Side-chain recognition between a minibinder and a DUF6881 protein

The starting design is an 80-residue, three-helix minibinder set against the DUF6881 domain-containing protein of Tenacibaculum maritimum.

Target sequence: MNYYKAKWLTATKEDPFRMIFEIGSDRFETRKIEFFERGLYGYAYNELEFNGTGLGTVPVPPIKEINESPEFEVEEITKSEFEFLWTLLIKNNTPNATEEDNS

Starting design: SKSILEEIRELGRLVKAILKGGAPEGVEVPEVEVGEEVPPEARVAYKRYLIDKVKKAFPEMNEDEAIALISLIINAVLFN

A model of the two together, with the target as the first chain:
């Protein structure tokens, strides 16, 4: 697995201006977090989606090719960095959450 | 009592330490060598520690609001 952080340099206020993502050896996204303004975020893994974020359906291009574009800046991060953010933001690892959905 | 700015600065230092694989001050977790993967239980402990620290500093925040604040701080640290 490889882990990346990305800036979307041309993002509008409705777009995620920062992202972190995990890709497999086939270069398909397997987990993703998108950051929006004001502390909002979305995430995706497998069929699960939060706040409209979804996994890409095409392989991620080589990072060098992405970085040639004026639209994005992509840089490798460690698995440890990704996993901490994932643990912080993804509620499925907090089984005792005070969820009110059982109404 | 600490100012809001001092609380944010302290959270920033803690986040930076955690992202570099360090244990936050006062958290009982195994030390992790550079290049070693942080155990999942340590990540959960770091999450709980940060949330509790935010809620102590800002008692009116619920857990989701605390996580939102922490995410803003992480974004600033990770992308700068």
């Amino acid at each position: 697995m490889n882990y990346y952080k990305a800036k979307w340099l041309t993002a509008t206020k409705e777009d995620p201006f920062r992202m972190i993502f995990e890709i497999g050896s086939d270069r398909f996204e397997t987990r993703k977090i998108e950051f929006f303004e004001r502390g909002l975020y979305g995430y995706a893994y497998n069929e699960l989606e939060f706040n409209g974020t979804g996994l890409g359906t095409v392989p991620v291009p080589p990072i060098k090719e992405i970085n040639e574009s004026p639209e994005f800046e992509v840089e490798e991060i460690t698995k440890s960095e990704f996993e901490f953010l994932w643990t912080l933001l993804i509620k499925n690892n907090t089984p005792n959450a005070t969820e009110e959905d059982n109404s | 009592s600490k100012s809001i700015l001092e609380e944010i600065r302290e959270l920033g230092r803690l986040v930076k330490a955690i992202l570099k694989g360090g244990a936050p001050e006062g958290v009982e977790v195994p030390e992790v060598e550079v290049g070693e993967e942080v155990p999942p239980e340590a990540r959960v402990a770091y999450k709980r520690y940060l949330i509790d620290k935010v809620k102590k500093a800002f008692p009116e925040m619920n857990e989701d609001e605390a996580i939102a604040l922490i995410s803003l701080i992480i974004n600033a640290v990770l992308f700068n």

Binder Ile18 in helix 1, Tyr46 and Leu50 in helix 2, and Ile70 and Ile74 in helix 3 cover a hydrophobic helical patch formed by target Phe84, Leu85 and Leu88. Binder Leu78 and Phe79 reach the target's strands, while binder Glu37 and Asp64 form salt bridges with target Lys79 and Lys91, respectively. All structures and effects on binding are computed from a model's assessment of the interface, not measured. Every edit is made in the binder, on the best design so far, called the working design.

1. The first variant changes Leu19 to His, Tyr46 to Trp and Asp64 to Glu. Leu19 grazes target Glu81 and Phe84, Tyr46 rests on that same ring, and Asp64 pairs with target Lys91. Predicted binding is much weaker, and the starting design stays. No reliable pose emerges to show which edit is responsible.

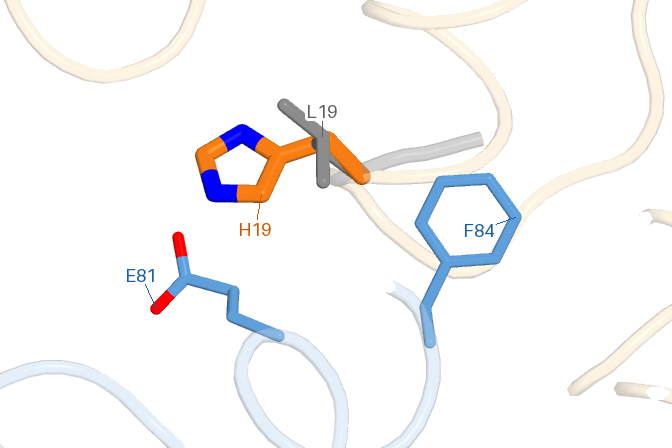
Leu19 to His near target Glu81 and Phe84, with the old side chain gray, the new one orange and target residues blue. The close-ups each come from a single predicted structure, whose polar contacts are dashed; the text counts only contacts that most of the models share.

2. Leu5 to Glu alters a position with no lasting target contact, while Ile70 to Leu and Ile74 to Val alter helix 3. Both isoleucines touch target Leu88, and Ile74 also meets target Phe84 and Leu85. The set is predicted to be beneficial and enters the working design. Leu70 keeps its partner, Val74 retains only target Leu85, binder Ile67 reaches target Leu89, and binder Ser71 hydrogen-bonds to the backbone of target Gly39. The reshaped face may let helix 3 settle better.

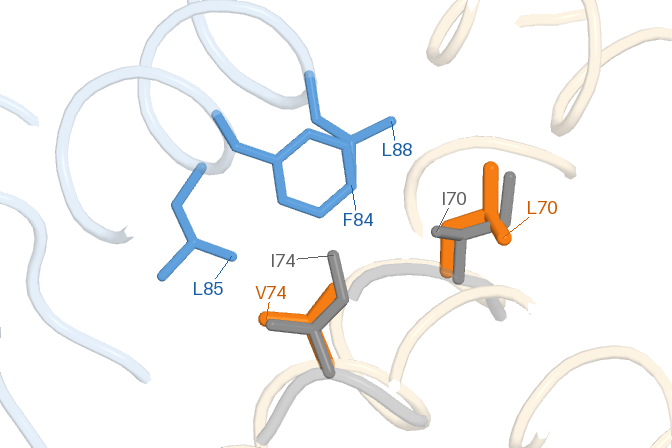
Ile74 to Val and Ile70 to Leu beside target Phe84, Leu85 and Leu88.

3. This variant combines Arg43 to Ile, Lys47 to Phe, Val74 to Ile and Phe79 to Leu. Arg43 lies against target Glu83, Phe84 and Thr87, and Lys47 hydrogen-bonds to the backbone of target Thr87 and Leu88. Val74 touches target Leu85, and Phe79 spans target Lys5, Ala6, Lys7, Arg18 and Phe35. By the model, the variant is far less likely to bind, and it is dropped. Its placement is uncertain, though losing both hydrogen-bond donors and the ring on the strands could be costly.

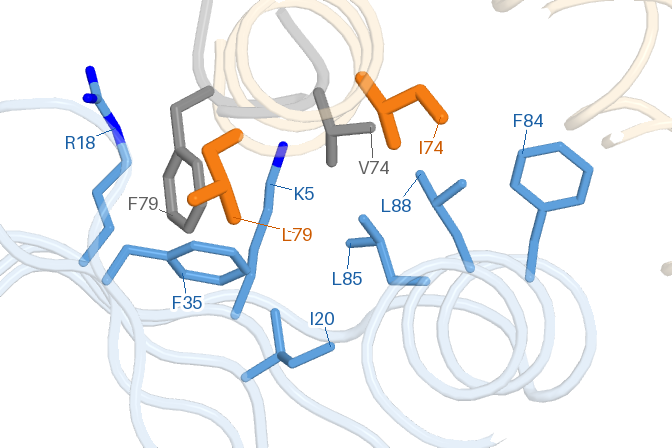
Phe79 to Leu and Val74 to Ile among target residues including Lys5, Arg18, Phe35 and Leu85.

4. Within helix 3, Ile67 to Glu and Asn75 to Gly accompany Val74 to Ile and Phe79 to Leu. Ile67 contacts target Tyr41 and Leu89, Asn75 meets target Arg18, and the other two sit as before. The edits are predicted to be strongly deleterious, and none is kept. With no dependable pose, one can only suspect that a charge suits these nonpolar partners poorly or that glycine loosens the helix.

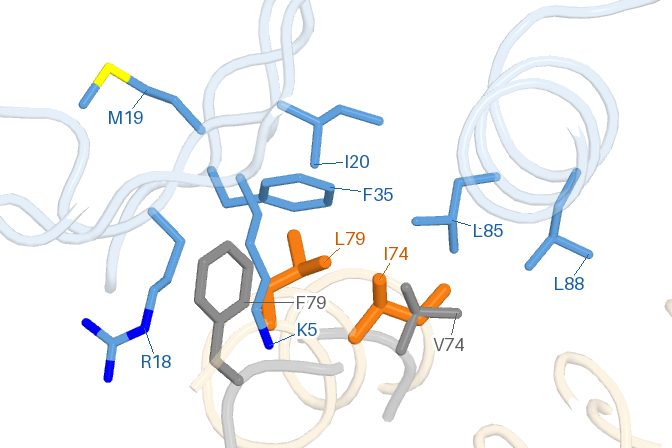
Phe79 to Leu and Val74 to Ile with target residues including Arg18, Ile20, Leu85 and Leu88.

5. The edits here are Lys47 to Tyr, Leu72 to Ile and Phe79 to Asn. Lys47 bonds to the target backbone, Leu72 leans on the target loop at Arg38 and Gly39, and Phe79 covers the strands. The combination is expected to hurt greatly and is set aside. The model finds no convincing arrangement, perhaps partly because a small amide cannot replace a broad aromatic surface.

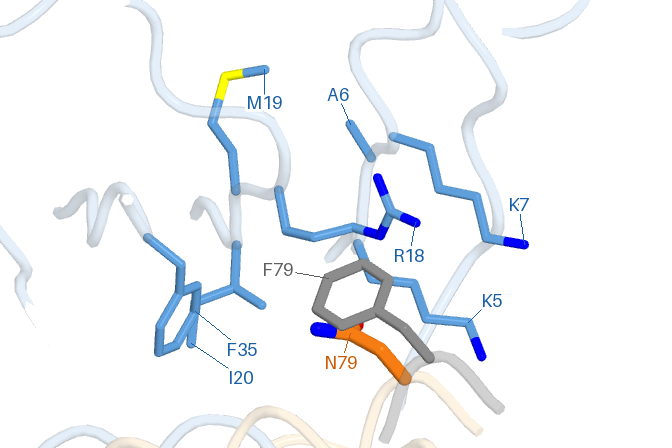
Phe79 to Asn, laid onto the working design's pose, near target residues including Lys5, Lys7, Arg18 and Phe35.

6. Ile18 to Phe, Leu19 to Lys and Val74 to Trp all face the helical patch. Ile18 touches target Phe84, Leu19 target Glu81 and Phe84, and Val74 target Leu85. Predicted binding is far weaker, so the working design stands. No trustworthy pose results, but two added rings could plausibly crowd this surface.

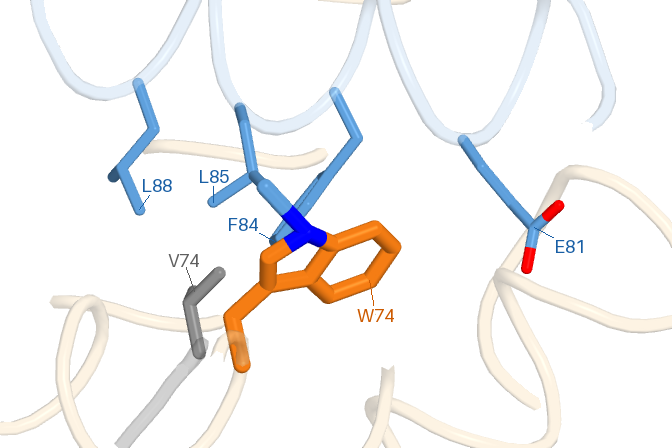
Val74 to Trp beside target Glu81, Phe84, Leu85 and Leu88.

7. A single edit, Asn75 to Val, replaces a helix 3 amide that lies against target Arg18. It is predicted to strengthen binding and is carried forward. Val75 keeps that contact and adds target Phe17 and Phe35. A compact hydrocarbon probably suits these rings better than an amide, which is costly to withdraw from water.

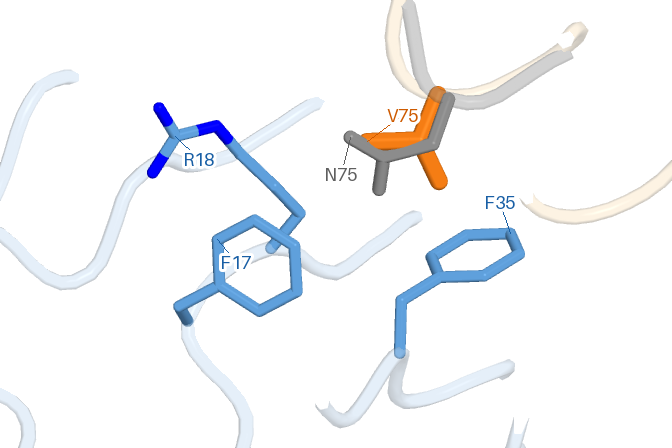
Asn75 to Val with target Phe17, Arg18 and Phe35.

8. Lys47 to Gly, Ser71 to Val and Leu72 to Ile come together. Lys47 bonds to the backbone of target Thr87 and Leu88, Ser71 bonds to that of target Gly39, and Leu72 touches target Arg38 and Gly39. The variant is predicted to be neutral and is not adopted. Gly47 only brushes target Leu88, Ile72 keeps the loop contacts, and Val71 nestles among target Phe35, Gly39, Tyr41 and Leu89. New nonpolar packing may offset the lost hydrogen bonds.

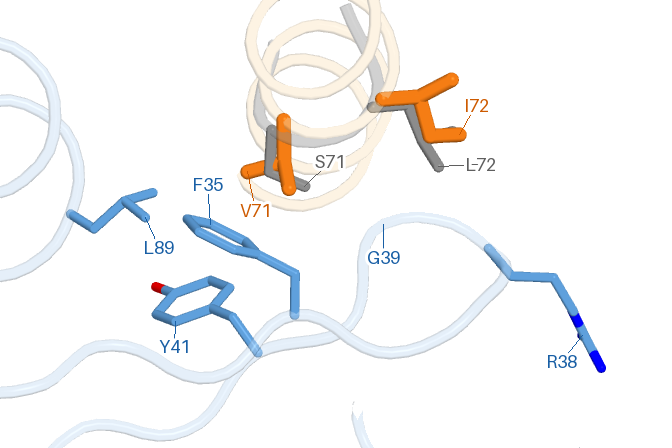
Ser71 to Val and Leu72 to Ile near target Phe35, Arg38, Gly39, Tyr41 and Leu89.

9. This variant takes Leu72 to Met, Leu78 to Ala and Phe79 to Tyr. Leu72 sits on the target loop, Leu78 holds target Lys5 through packing and a backbone hydrogen bond, and Phe79 covers target Lys5, Ala6, Lys7 and Arg18. The edits are predicted to weaken binding and are discarded. Met72 preserves the loop contacts, but Ala78 scarcely reaches its partner. Tyr79 meets target Lys5, Ile20 and Leu85 and makes a backbone hydrogen bond with target Arg18, which apparently does not repay the contacts lost.

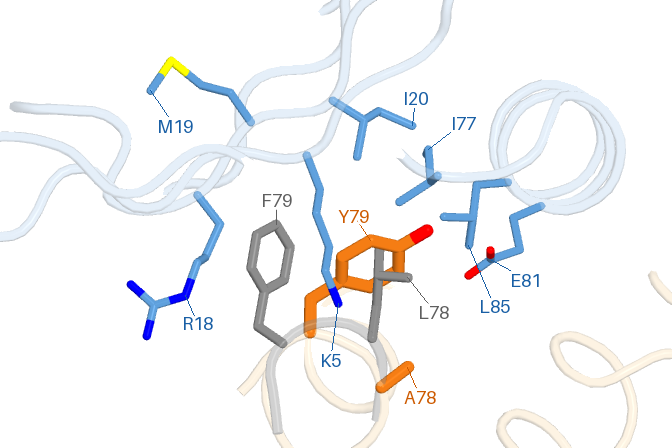
Phe79 to Tyr and Leu78 to Ala with target residues including Lys5, Arg18, Ile20 and Leu85.

10. Ala68 to Ser, Ser71 to Phe and Leu72 to Trp surround target Gly39, which Ala68 skims, Ser71 hydrogen-bonds to and Leu72 touches. The model finds this variant much less likely to bind, and it goes no further. Phe71 contacts target Phe35, Tyr41, Leu85 and Leu89, and Trp72 bonds to the target Gly39 backbone, but the binder shifts. Its Lys47 loses the bond to target Leu88, and its Val75 leaves target Arg18. The large rings may fit only by displacing other contacts.

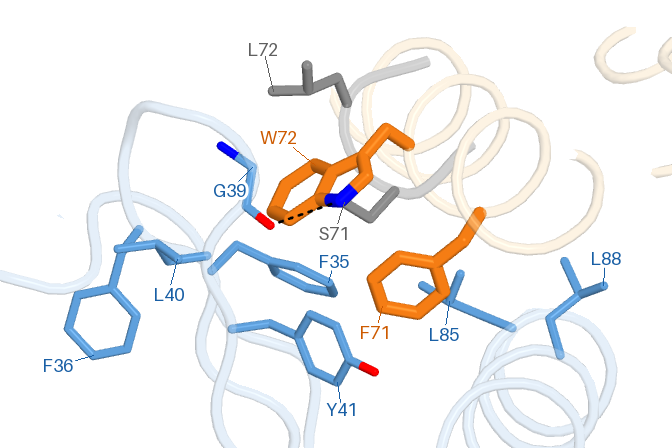
Ser71 to Phe and Leu72 to Trp near target residues including Phe35, Gly39, Tyr41 and Leu85.

11. Tyr46 to Ala, Lys47 to Arg and Val74 to Ile alter residues lying, respectively, on target Phe84, on target Thr87 and Leu88, and on target Leu85. Predicted binding is weaker, leaving the working design unchanged. Ala46 and Arg47 keep the same partners, and Ile74 adds target Leu88, so the contacts do not explain the decline.

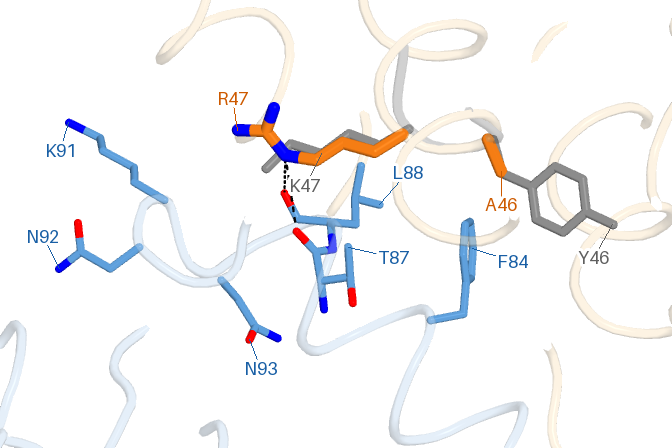
Lys47 to Arg and Tyr46 to Ala beside target residues including Phe84, Thr87 and Leu88.

12. Ile4 to Pro, Ala17 to Arg, Glu28 to Asp and Pro40 to Glu all change residues without persistent target contacts. The group is expected to help and joins the working design. Glu40, in helix 2, forms a salt bridge with target Lys91, and binder Ser71 gains target Tyr41 and Leu89, while binder Arg43 and Lys47 shed some packing. The charge pair is a plausible contributor, although it is not tested alone.

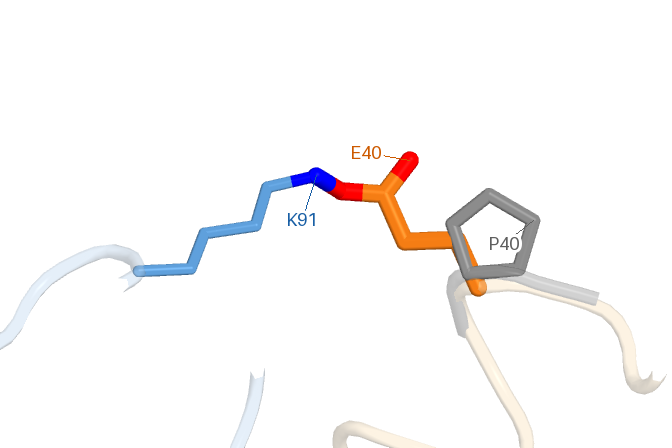
Pro40 to Glu with target Lys91.

13. The next edits are Glu33 to Pro, Val74 to Ile and Val75 to Asn. Glu33 is a loop residue with no regular target partner, Val74 touches target Leu85, and Val75 meets target Phe17, Arg18 and Phe35. The variant is predicted to weaken binding sharply and is rejected. Ile74 adds target Leu88, but Asn75 loses both aromatic partners. That reverses the edit of variant 7 and probably accounts for part of the drop.

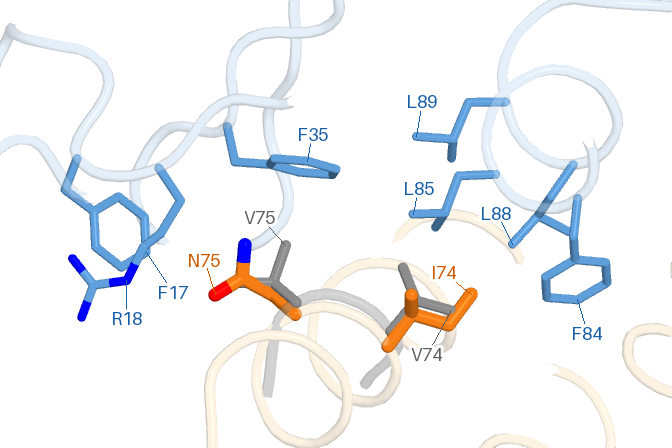
Val75 to Asn and Val74 to Ile among target residues including Phe17, Arg18, Phe35 and Leu85.

14. Gly35 to Pro is combined with Glu40 to Pro and Val74 to Ile. Gly35, in a loop, makes no stable target contact, Glu40 pairs with target Lys91, and Val74 rests on target Leu85. The set is predicted to be highly deleterious and is not retained. Pro35 gains a backbone hydrogen bond with target Ser80 and Ile74 adds target Phe84, but the salt bridges from binder positions 37 and 40 both disappear. Their loss may outweigh the additions.

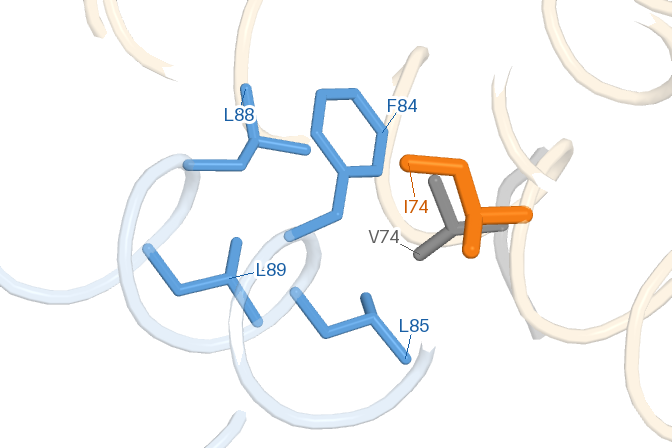
Val74 to Ile beside target Phe84, Leu85, Leu88 and Leu89.

15. This variant carries Ile18 to Ser, Tyr46 to Trp, Ile67 to Val and Leu78 to Gln. Ile18 presses on target Phe84, which Tyr46 now only grazes, while Ile67 meets target Tyr41 and Leu78 holds target Lys5. Binding is predicted to be much weaker, and the edits are left behind. Each new residue keeps its predecessor's partner, yet binder Ser71 loses target Leu89 and binder Val75 loses target Arg18. The cause is unclear, though polar Ser18 and Gln78 may be poorly matched to target Phe84 and Leu85, which they respectively touch.

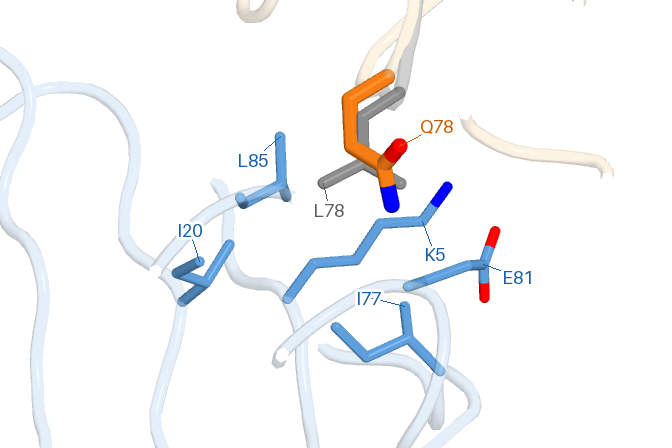
Leu78 to Gln near target Lys5, Ile20, Ile77, Glu81 and Leu85.

16. Leu14 to Met in helix 1, with Tyr49 to Ala and Val54 to Ala in helix 2, changes residues that make no sustained contact with the target. Predicted binding is stronger, and the variant becomes the working design. The new residues do not engage the target either, so contacts offer no explanation. An effect on the binder's own packing is possible.

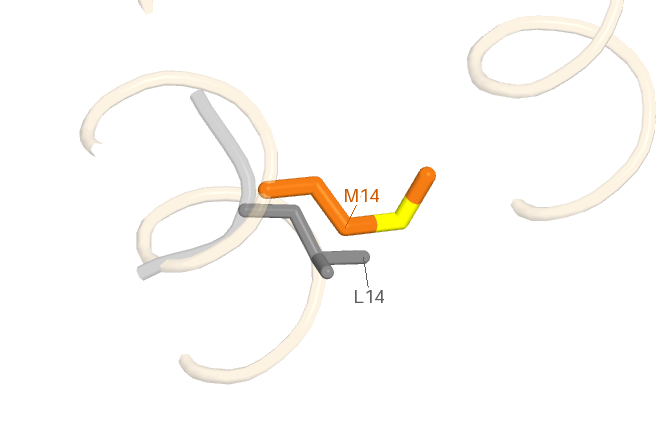
Leu14 to Met, with no target residue close enough to be drawn.

Variant 16 is the best design overall, with a confidently modelled interface and far stronger predicted binding than the start. It accumulates the edits of variants 2, 7, 12 and 16.

Final design: SKSPEEEIRELGRMVKRILKGGAPEGVDVPEVEVGEEVPEEARVAYKRALIDKAKKAFPEMNEDEAIALLSLIVVAVLFN

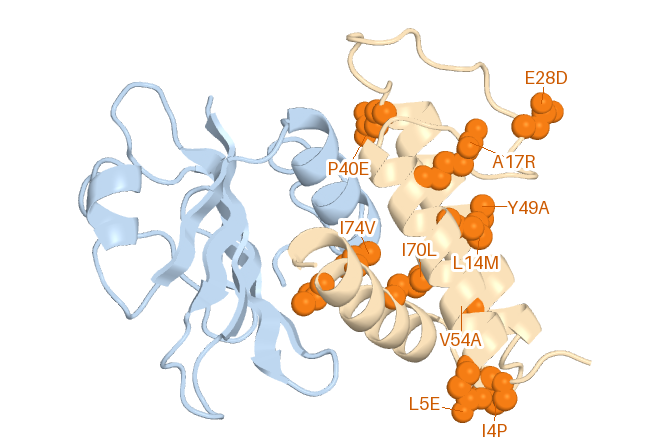
The final complex, with the target pale blue, the binder pale orange and side chains that differ from the start as orange spheres.

The predictions favor a binder that covers both the target's helical patch and its neighbouring strands. Aliphatic residues at binder positions 18, 19 and 50 cover target Phe84, while binder Leu70 and Val74 meet target Leu88 and Leu85. On the strands, a compact hydrophobic side chain at binder position 75, against target Phe17 and Phe35, has the clearest support, since valine there is the only edit tested alone. The favored designs also keep binder Leu78 and aromatic Phe79 over target Lys5, Ile67 on target Tyr41, and Leu72 on the target loop.

Around this core, the predictions favor backbone hydrogen bonds to the target from binder Lys47 and Ser71, although one variant trades them for packing at no evident cost, and an acidic binder residue 37 facing target Lys79. Binder Glu40 may help, but its salt bridge is not among the final design's contacts.

The changes to avoid are inferred from combined edits. They include side chains larger than valine at binder position 74, large rings at 71 and 72 together, polar residues at 18, 19, 75 or 78, and replacement of Phe79. Every variant that introduces one of these has weaker predicted binding, even when it gains new contacts.